# Fitting a nanobody to a TetR family regulator

A loop proline, preceded by two glycines, marks this site on a TetR family transcriptional regulator from Actinomycetes. The site also includes several helical arginines and a run of three threonines. All structures and binding effects described here are computed, and none has been measured.

Target sequence: MVRASELLTQDEVGLLTRALLEWGGPAHCSDQLAVGMGFGGTQDLLDQGRRLRNALREDAPLNAADWARTLLATEIVFVSDLAGSGVEWSTTTGRDDEATIRMLRVIQRKLARTVSRYYGKRPSE

Starting nanobody: QLQLVESGGGLVQAGGSMRLSCAASRNIADSPVGWHRQAPGKQRELVALIRKDKTYYADSVKGRFTISRDNTKNTVYLQMNSLKVEDTAVYYCAADDPGQLEWYWGQGTQVTVSS

Predicted structure:
Amino acid sequence: MVRASELLTQDEVGLLTRALLEWGGPAHCSDQLAVGMGFGGTQDLLDQGRRLRNALREDAPLNAADWARTLLATEIVFVSDLAGSGVEWSTTTGRDDEATIRMLRVIQRKLARTVSRYYGKRPSE
Amino acid sequence: QLQLVESGGGLVQAGGSMRLSCAASRNIADSPVGWHRQAPGKQRELVALIRKDKTYYADSVKGRFTISRDNTKNTVYLQMNSLKVEDTAVYYCAADDPGQLEWYWGQGTQVTVSS
Repeated sequence: MVRASELLTQDEVGLLTRALLEWGGPAHCSDQLAVGMGFGGTQDLLDQGRRLRNALREDAPLNAADWARTLLATEIVFVSDLAGSGVEWSTTTGRDDEATIRMLRVIQRKLARTVSRYYGKRPSE
Repeated sequence: QLQLVESGGGLVQAGGSMRLSCAASRNIADSPVGWHRQAPGKQRELVALIRKDKTYYADSVKGRFTISRDNTKNTVYLQMNSLKVEDTAVYYCAADDPGQLEWYWGQGTQVTVSS
């Protein structure tokens, strides 16, 4: 279990939090895409997204699967015109596209060890 | 809890104009606010979005629709000109409530464009 403050700046946490919020507004997700991101479907994406946003806000510890789902949902909502459902990222979030991709690349490197177990690395036990 | 109420929908001839209003129960001056629509049998789609001085329009409505806001009335408008039968849908207003980290949706208003 790892807290956001151990790995990320407040602004980086803000990016993750805002990205999770976008799924409840302008972005649209199919059940199959939600399952692909590690949720139980579209409604679970919204429910778990709320839990994860609250945990990030409170600096609560999250497990590797939660970090992996948070990162993947952030990557998809920002990058995909298909799942992002016609949403203009900078208009809804106020965040510049170039600044966002630079920060996302930093977040990915900071989370790499934390999410590696979710991405198929076998645990010791 | 932020409440949003859409109004201004109805029946209009193709080529006509209509203005939708989205009245908010509290200040939304700093919130992104969007108009979405859902036609029968289709997925809901984003139509227009406004945040501060920045706007976004779907390609299908560019040049015909204009989103604007009046912060003194906590109201966002969608001016729809040169309406087409394809614009027939239920139109929904959605806004992010600052500090709540939640999107809130109105109940929708029907727009029907007849040929």

Numbering is sequential along each chain, without an antibody scheme, and residues belong to the binder unless marked as the target's. Each design is built from and compared with the working design, the best so far, which changes only where stated.

## Pro32 to Lys and Tyr56 to Gly

Problem: What follows from charging CDR1 while removing a CDR2 ring?

Solution: The pair is predicted to be neutral. Lys32 gains a salt bridge to target Glu22 and a hydrogen bond to target Thr92's backbone, but approaches the positive target Arg18. Gly56 gives up packing against target Glu88, so gains and losses may cancel.

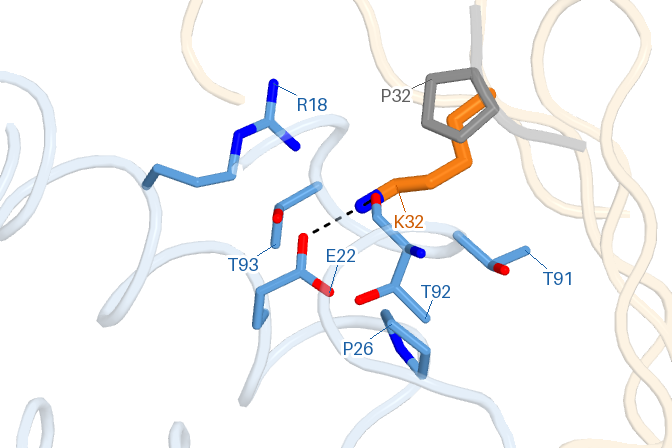
Pro32 to Lys near target Arg18, Glu22 and Thr92, with the old side chain gray, the new orange and target residues blue. Dashes in these pictures mark polar contacts in a single prediction; the text follows the consensus of the predictions, so the two can differ.

## Pro32 to Trp and Leu49 to Gln

Problem: How does a bulkier CDR1 fare with a more polar CDR2?

Solution: Predicted binding is weaker. Trp32 reaches target Pro26, but Gln49 only grazes target Thr91 and Thr92, where leucine nestled. Either substitution could be responsible.

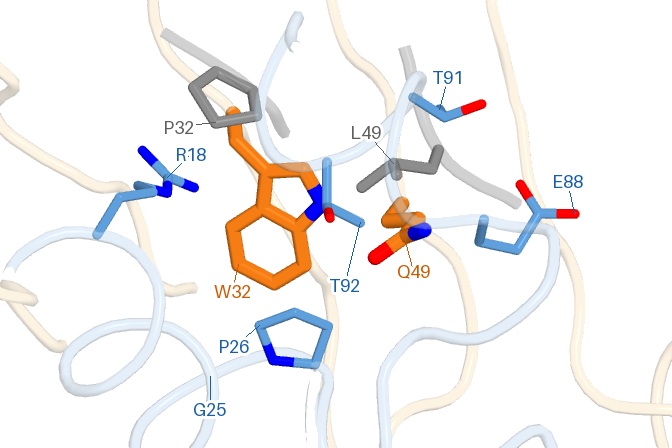
Pro32 to Trp and Leu49 to Gln near target Pro26, Thr91 and Thr92.

## Tyr56 to Phe

Problem: Does this CDR2 hydroxyl matter?

Solution: Its removal is predicted to be harmless. The ring still meets target Glu88 and adds target Val87 and Thr91, without evident benefit.

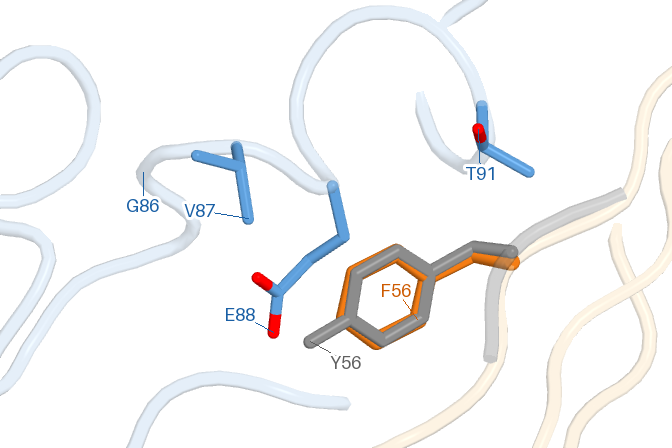
Tyr56 to Phe beside target Val87, Glu88 and Thr91.

## Pro32 to Ser

Problem: What does a small polar residue do in CDR1?

Solution: Predicted binding is stronger, and Ser32 enters the working design. It keeps proline's contact with target Thr92 and adds a hydrogen bond to that residue's backbone. Proline cannot donate such a bond, which plausibly explains the gain.

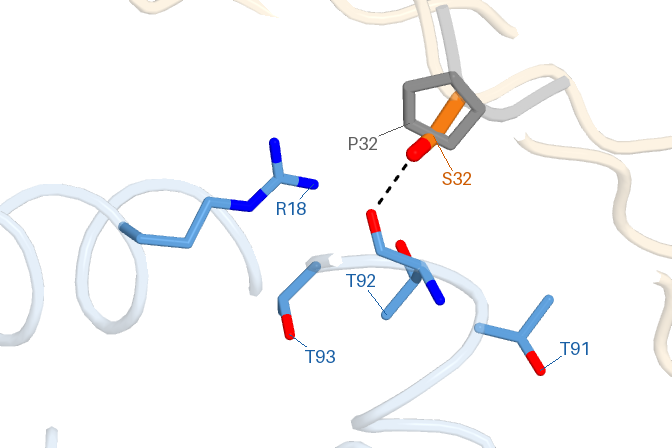
Pro32 to Ser beside target Thr92.

## Trp103 to His

Problem: How does a smaller CDR3 ring compare?

Solution: It is predicted to be deleterious. Histidine preserves the hydrogen bond to target Leu21's backbone but no longer covers target Gly24 and Pro26, suggesting that tryptophan's breadth matters. Ser32 also loses its hydrogen bond.

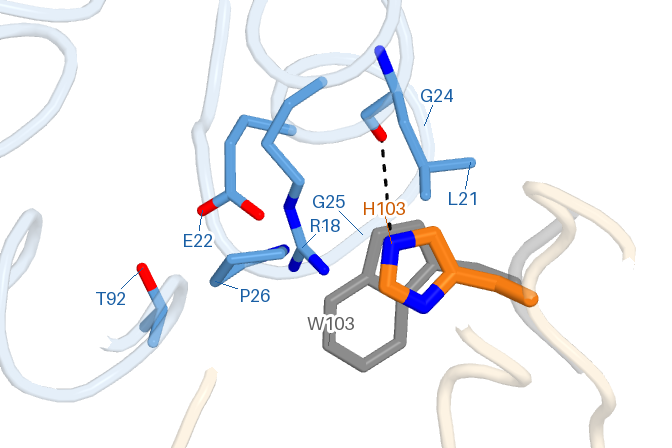
Trp103 to His near target Leu21, Gly24, Gly25 and Pro26.

## Lys54 to Arg

Problem: What happens when CDR2 exchanges one positive residue for another?

Solution: Predicted binding is about the same. A hydrogen bond to target Ser90 gives way to packing against target Thr91, apparently an even trade.

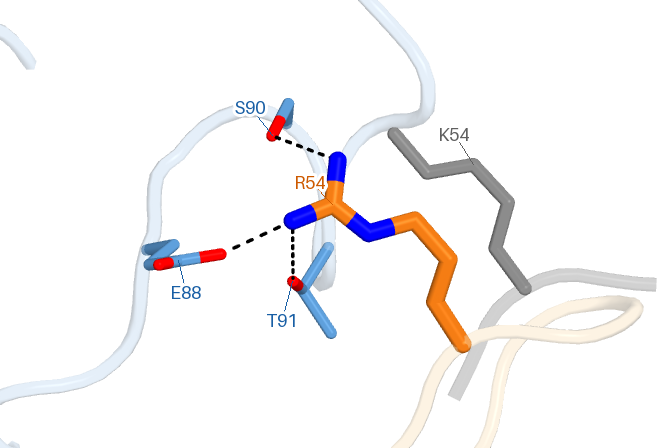
Lys54 to Arg beside target Ser90 and Thr91.

## Trp103 to Val

Problem: Can a branched hydrophobic residue replace the CDR3 tryptophan?

Solution: Predicted binding is much weaker. Valine still touches target Leu21 but loses the bond to its backbone and all coverage of target Gly24 through Pro26. Hydrophobicity alone seems insufficient.

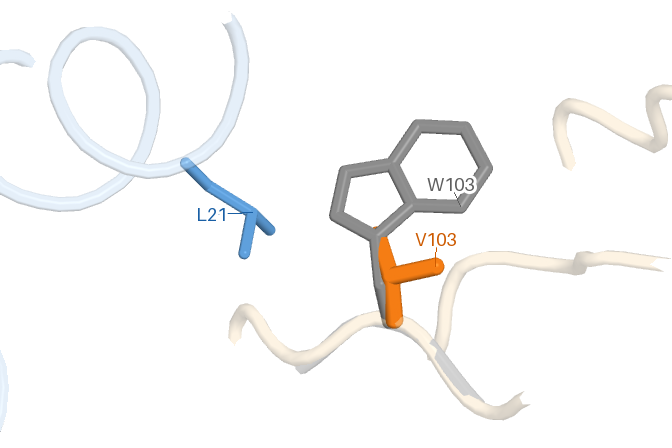
Trp103 to Val beside target Leu21, with the old binder overlaid on the new pose.

## Asp96 to Ile and Trp103 to Gln

Problem: What if a CDR3 acid becomes hydrophobic and a ring becomes an amide?

Solution: The combination is predicted to be harmful. Ile96 forfeits the salt bridge to target Arg18, and Gln103 retains only packing against target Leu21. The binder also shifts, further obscuring each substitution's share.

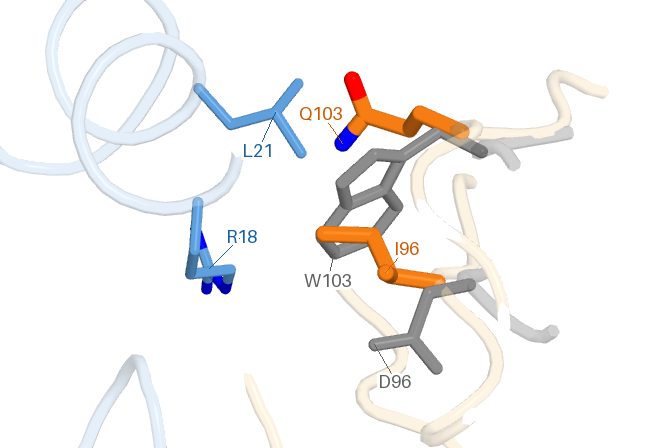
Asp96 to Ile and Trp103 to Gln near target Arg18 and Leu21, with the old binder overlaid on the new pose.

## Arg51 to Tyr

Problem: Does an aromatic ring suit this CDR2 position?

Solution: It is predicted to be strongly deleterious. Tyrosine keeps target Thr91 and Gly94 but loses target Thr93, while Leu101's backbone bond to target Arg53 disappears. Arginine's flexibility may let it follow this surface more closely.

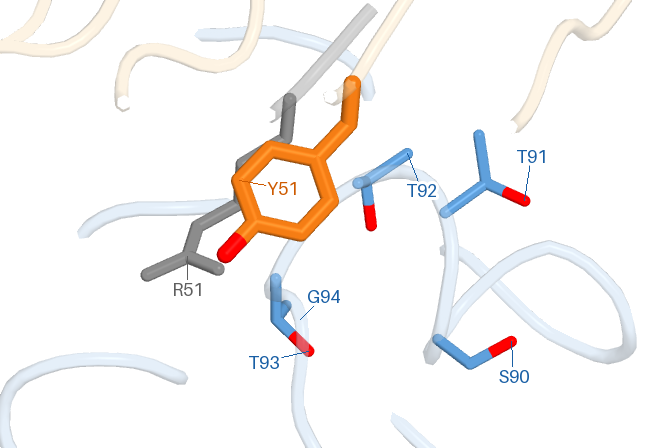
Arg51 to Tyr near target Thr91, Thr93 and Gly94.

## Pro98 to Leu

Problem: What comes of replacing CDR3's proline?

Solution: The substitution is predicted to be beneficial and joins the working design. Proline had no stable contact, and leucine merely brushes target Arg18 and Leu21. The contacts do not explain the gain, though a freer backbone might.

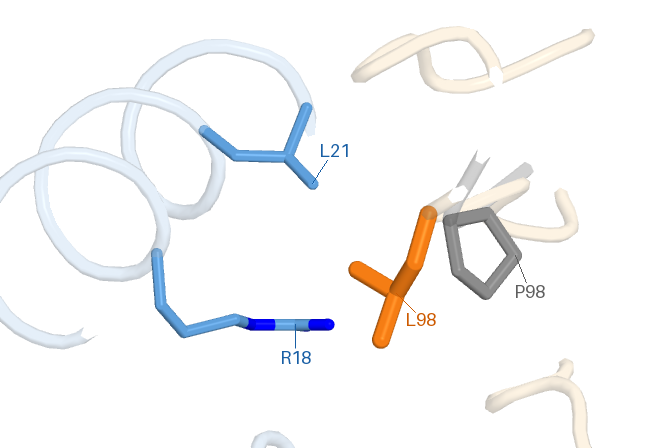
Pro98 to Leu near target Arg18 and Leu21.

## Tyr56 to Gly and Gly99 to Ala

Problem: What if CDR2 loses a ring while CDR3 gains a methyl group?

Solution: Predicted binding is stronger, and both substitutions are carried forward. Gly56 leaves target Glu88, while Ala99 keeps glycine's backbone bond to target Arg57. Elsewhere, Leu46 settles against target Ser85 and Val87, and Lys54 bonds to target Ser90. Neither substitution can be credited alone.

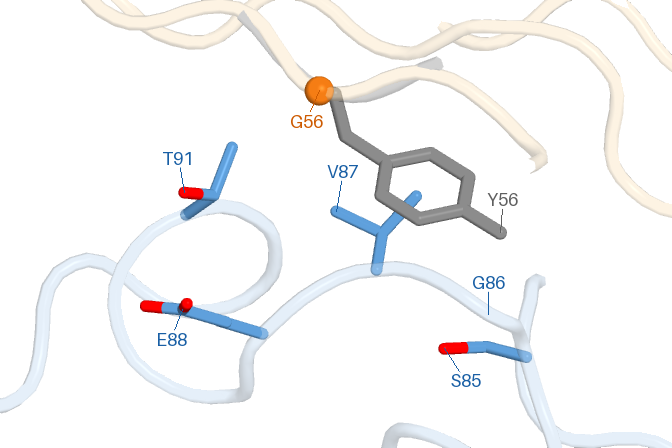
Tyr56 to Gly near target Ser85, Val87 and Glu88.

## Ser32 to Glu and Arg51 to Val

Problem: How does an acid in CDR1 combine with a shorter CDR2 side chain?

Solution: Predicted binding is far weaker. Glu32 trades the bond to target Thr92 for a salt bridge to target Arg18, but lies near the negative target Glu22. Val51 loses arginine's packing and its hydrogen bond to target Thr93's backbone. Both may contribute.

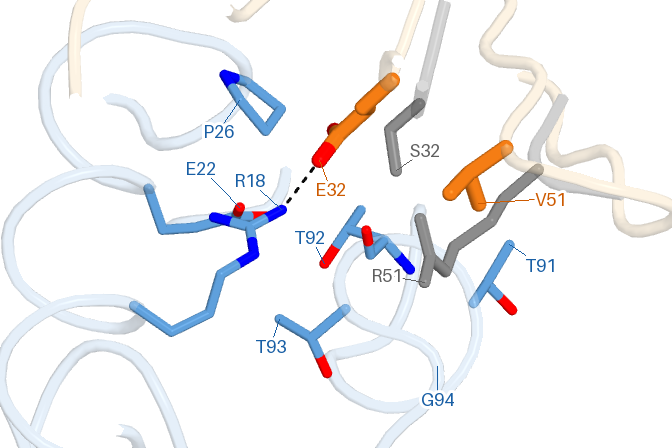
Ser32 to Glu and Arg51 to Val near target Arg18, Glu22, Thr92 and Thr93.

## Leu49 to Lys

Problem: What does a positive charge do at this CDR2 position?

Solution: It is predicted to be very harmful. Lysine keeps leucine's contacts with target Thr91 and Thr92 and adds target Val87, so lost packing is no explanation. Burying an unpaired charge may be the cost.

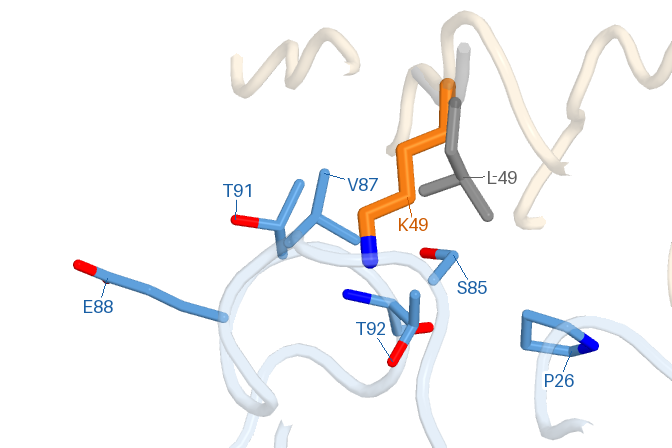
Leu49 to Lys near target Val87, Thr91 and Thr92.

## Gln100 to Asp

Problem: Does another CDR3 acid make a difference?

Solution: It is predicted to be neutral. Like glutamine, aspartate only skims target Arg57, forming no salt bridge.

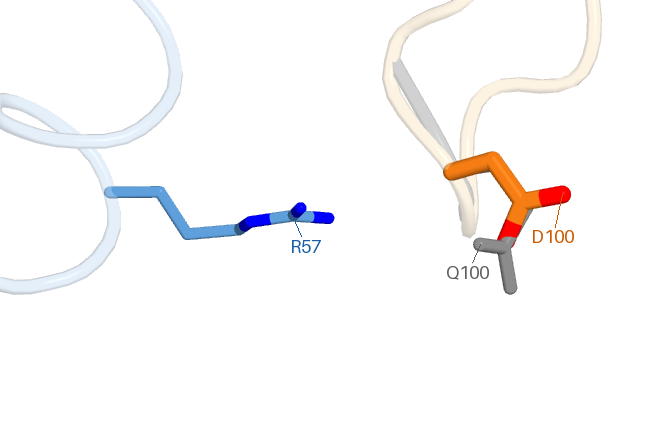
Gln100 to Asp beside target Arg57.

## Arg51 to Tyr and Leu101 to Gln

Problem: How does a CDR2 ring fare alongside a CDR3 amide?

Solution: Much weaker binding is predicted. Tyr51 loses the bond to target Thr93, Gln101 loosens from target Arg53 and Arg57, and Glu102 loses its salt bridge to target Arg50. Tyr51 alone was already costly, leaving glutamine's share uncertain.

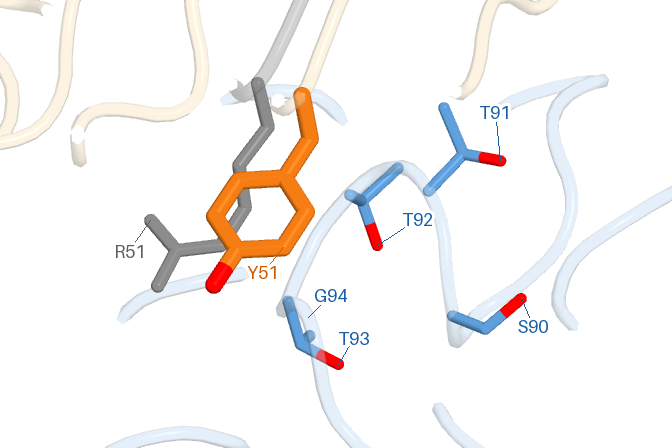
Arg51 to Tyr beside target Thr91, Thr93 and Gly94.

## Leu98 to Val

Problem: Does side-chain length matter here in CDR3?

Solution: Shortening is predicted to be harmless. Leucine's contacts were faint, and valine still grazes target Arg18, consistent with packing contributing little here.

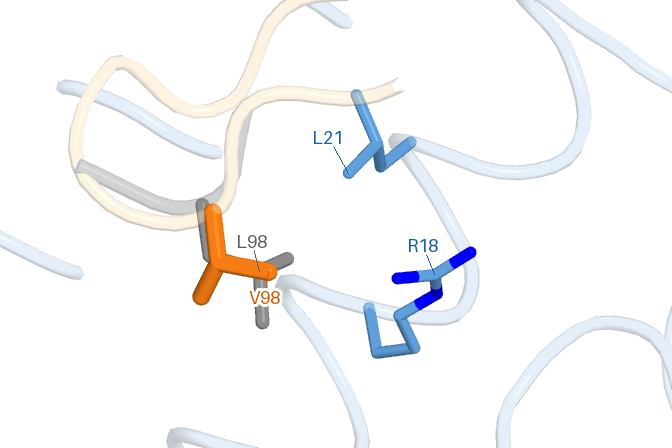
Leu98 to Val near target Arg18 and Leu21.

## Ser32 to Leu

Problem: What happens when this CDR1 residue turns hydrophobic?

Solution: Predicted binding weakens. Leucine rests against target Pro26 and Thr92 but loses serine's hydrogen bond. Leu49 also parts from target Thr91 and Thr92, perhaps through crowding.

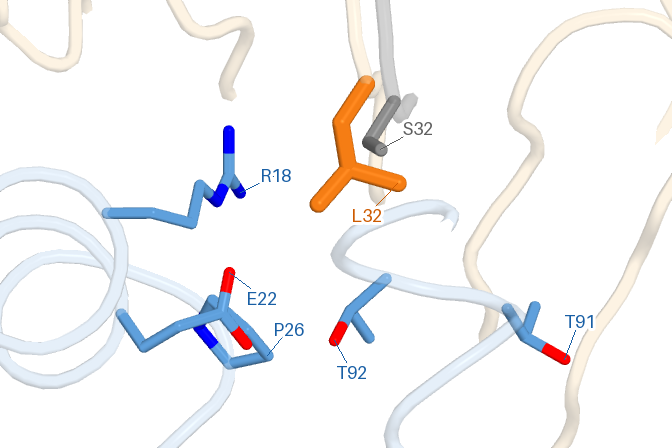
Ser32 to Leu near target Pro26 and Thr92.

## Leu98 to Gln and Leu101 to His

Problem: Can polar residues stand in for both CDR3 leucines?

Solution: Together they are predicted to be deleterious. Gln98 makes no lasting contact, and His101 keeps target Arg57 but loses its packing and backbone bond with target Arg53. Ala99's backbone bond also goes. The two effects cannot be separated.

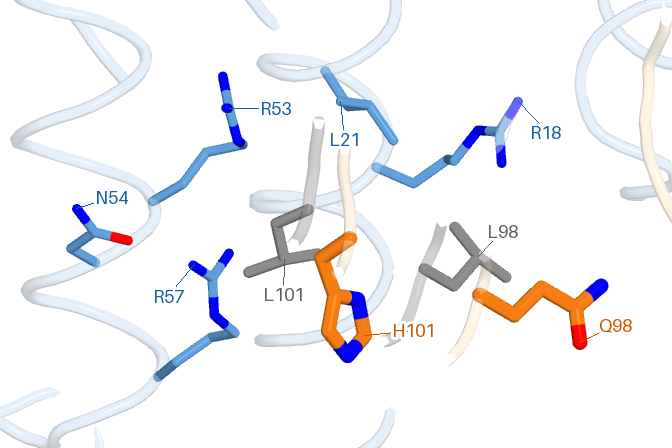
Leu98 to Gln and Leu101 to His near target Arg18, Arg53 and Arg57.

## What this target wants

The best design combines Pro32 to Ser, Tyr56 to Gly, Pro98 to Leu and Gly99 to Ala. Its interface is confidently modelled, and its predicted binding is much stronger than the starting nanobody's.

Final sequence: QLQLVESGGGLVQAGGSMRLSCAASRNIADSSVGWHRQAPGKQRELVALIRKDKTGYADSVKGRFTISRDNTKNTVYLQMNSLKVEDTAVYYCAADDLAQLEWYWGQGTQVTVSS

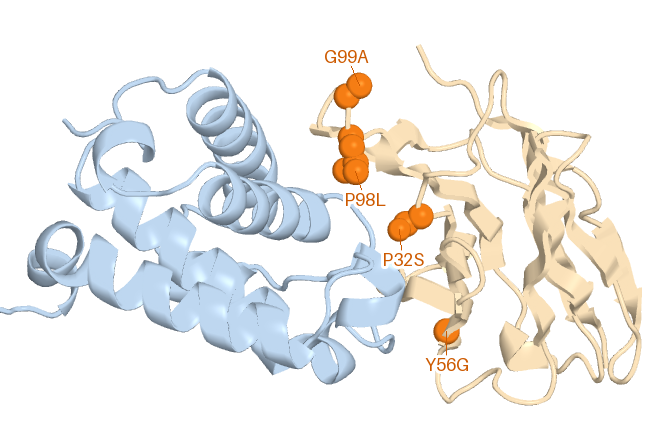
The final complex, with the target pale blue, the binder pale orange and changed side chains as orange spheres.

The predictions favor tryptophan at binder position 103, spanning target Gly24 through Pro26 and bonding to target Leu21's backbone. Along the target's threonines, they favor a small hydrogen-bond donor at 32, a hydrophobic leucine at 49 and a long, flexible arginine at 51. The target's arginines are met by the acids Asp96 and Glu102 and the backbones of Ala99 and Leu101, although these contributions are not tested individually.

Leucine or valine suits binder position 98, while 54, 56 and 100 tolerate some variation. The predictions argue against shrinking Trp103, or placing lysine at 49, tyrosine at 51 or a bulky hydrophobic residue at 32.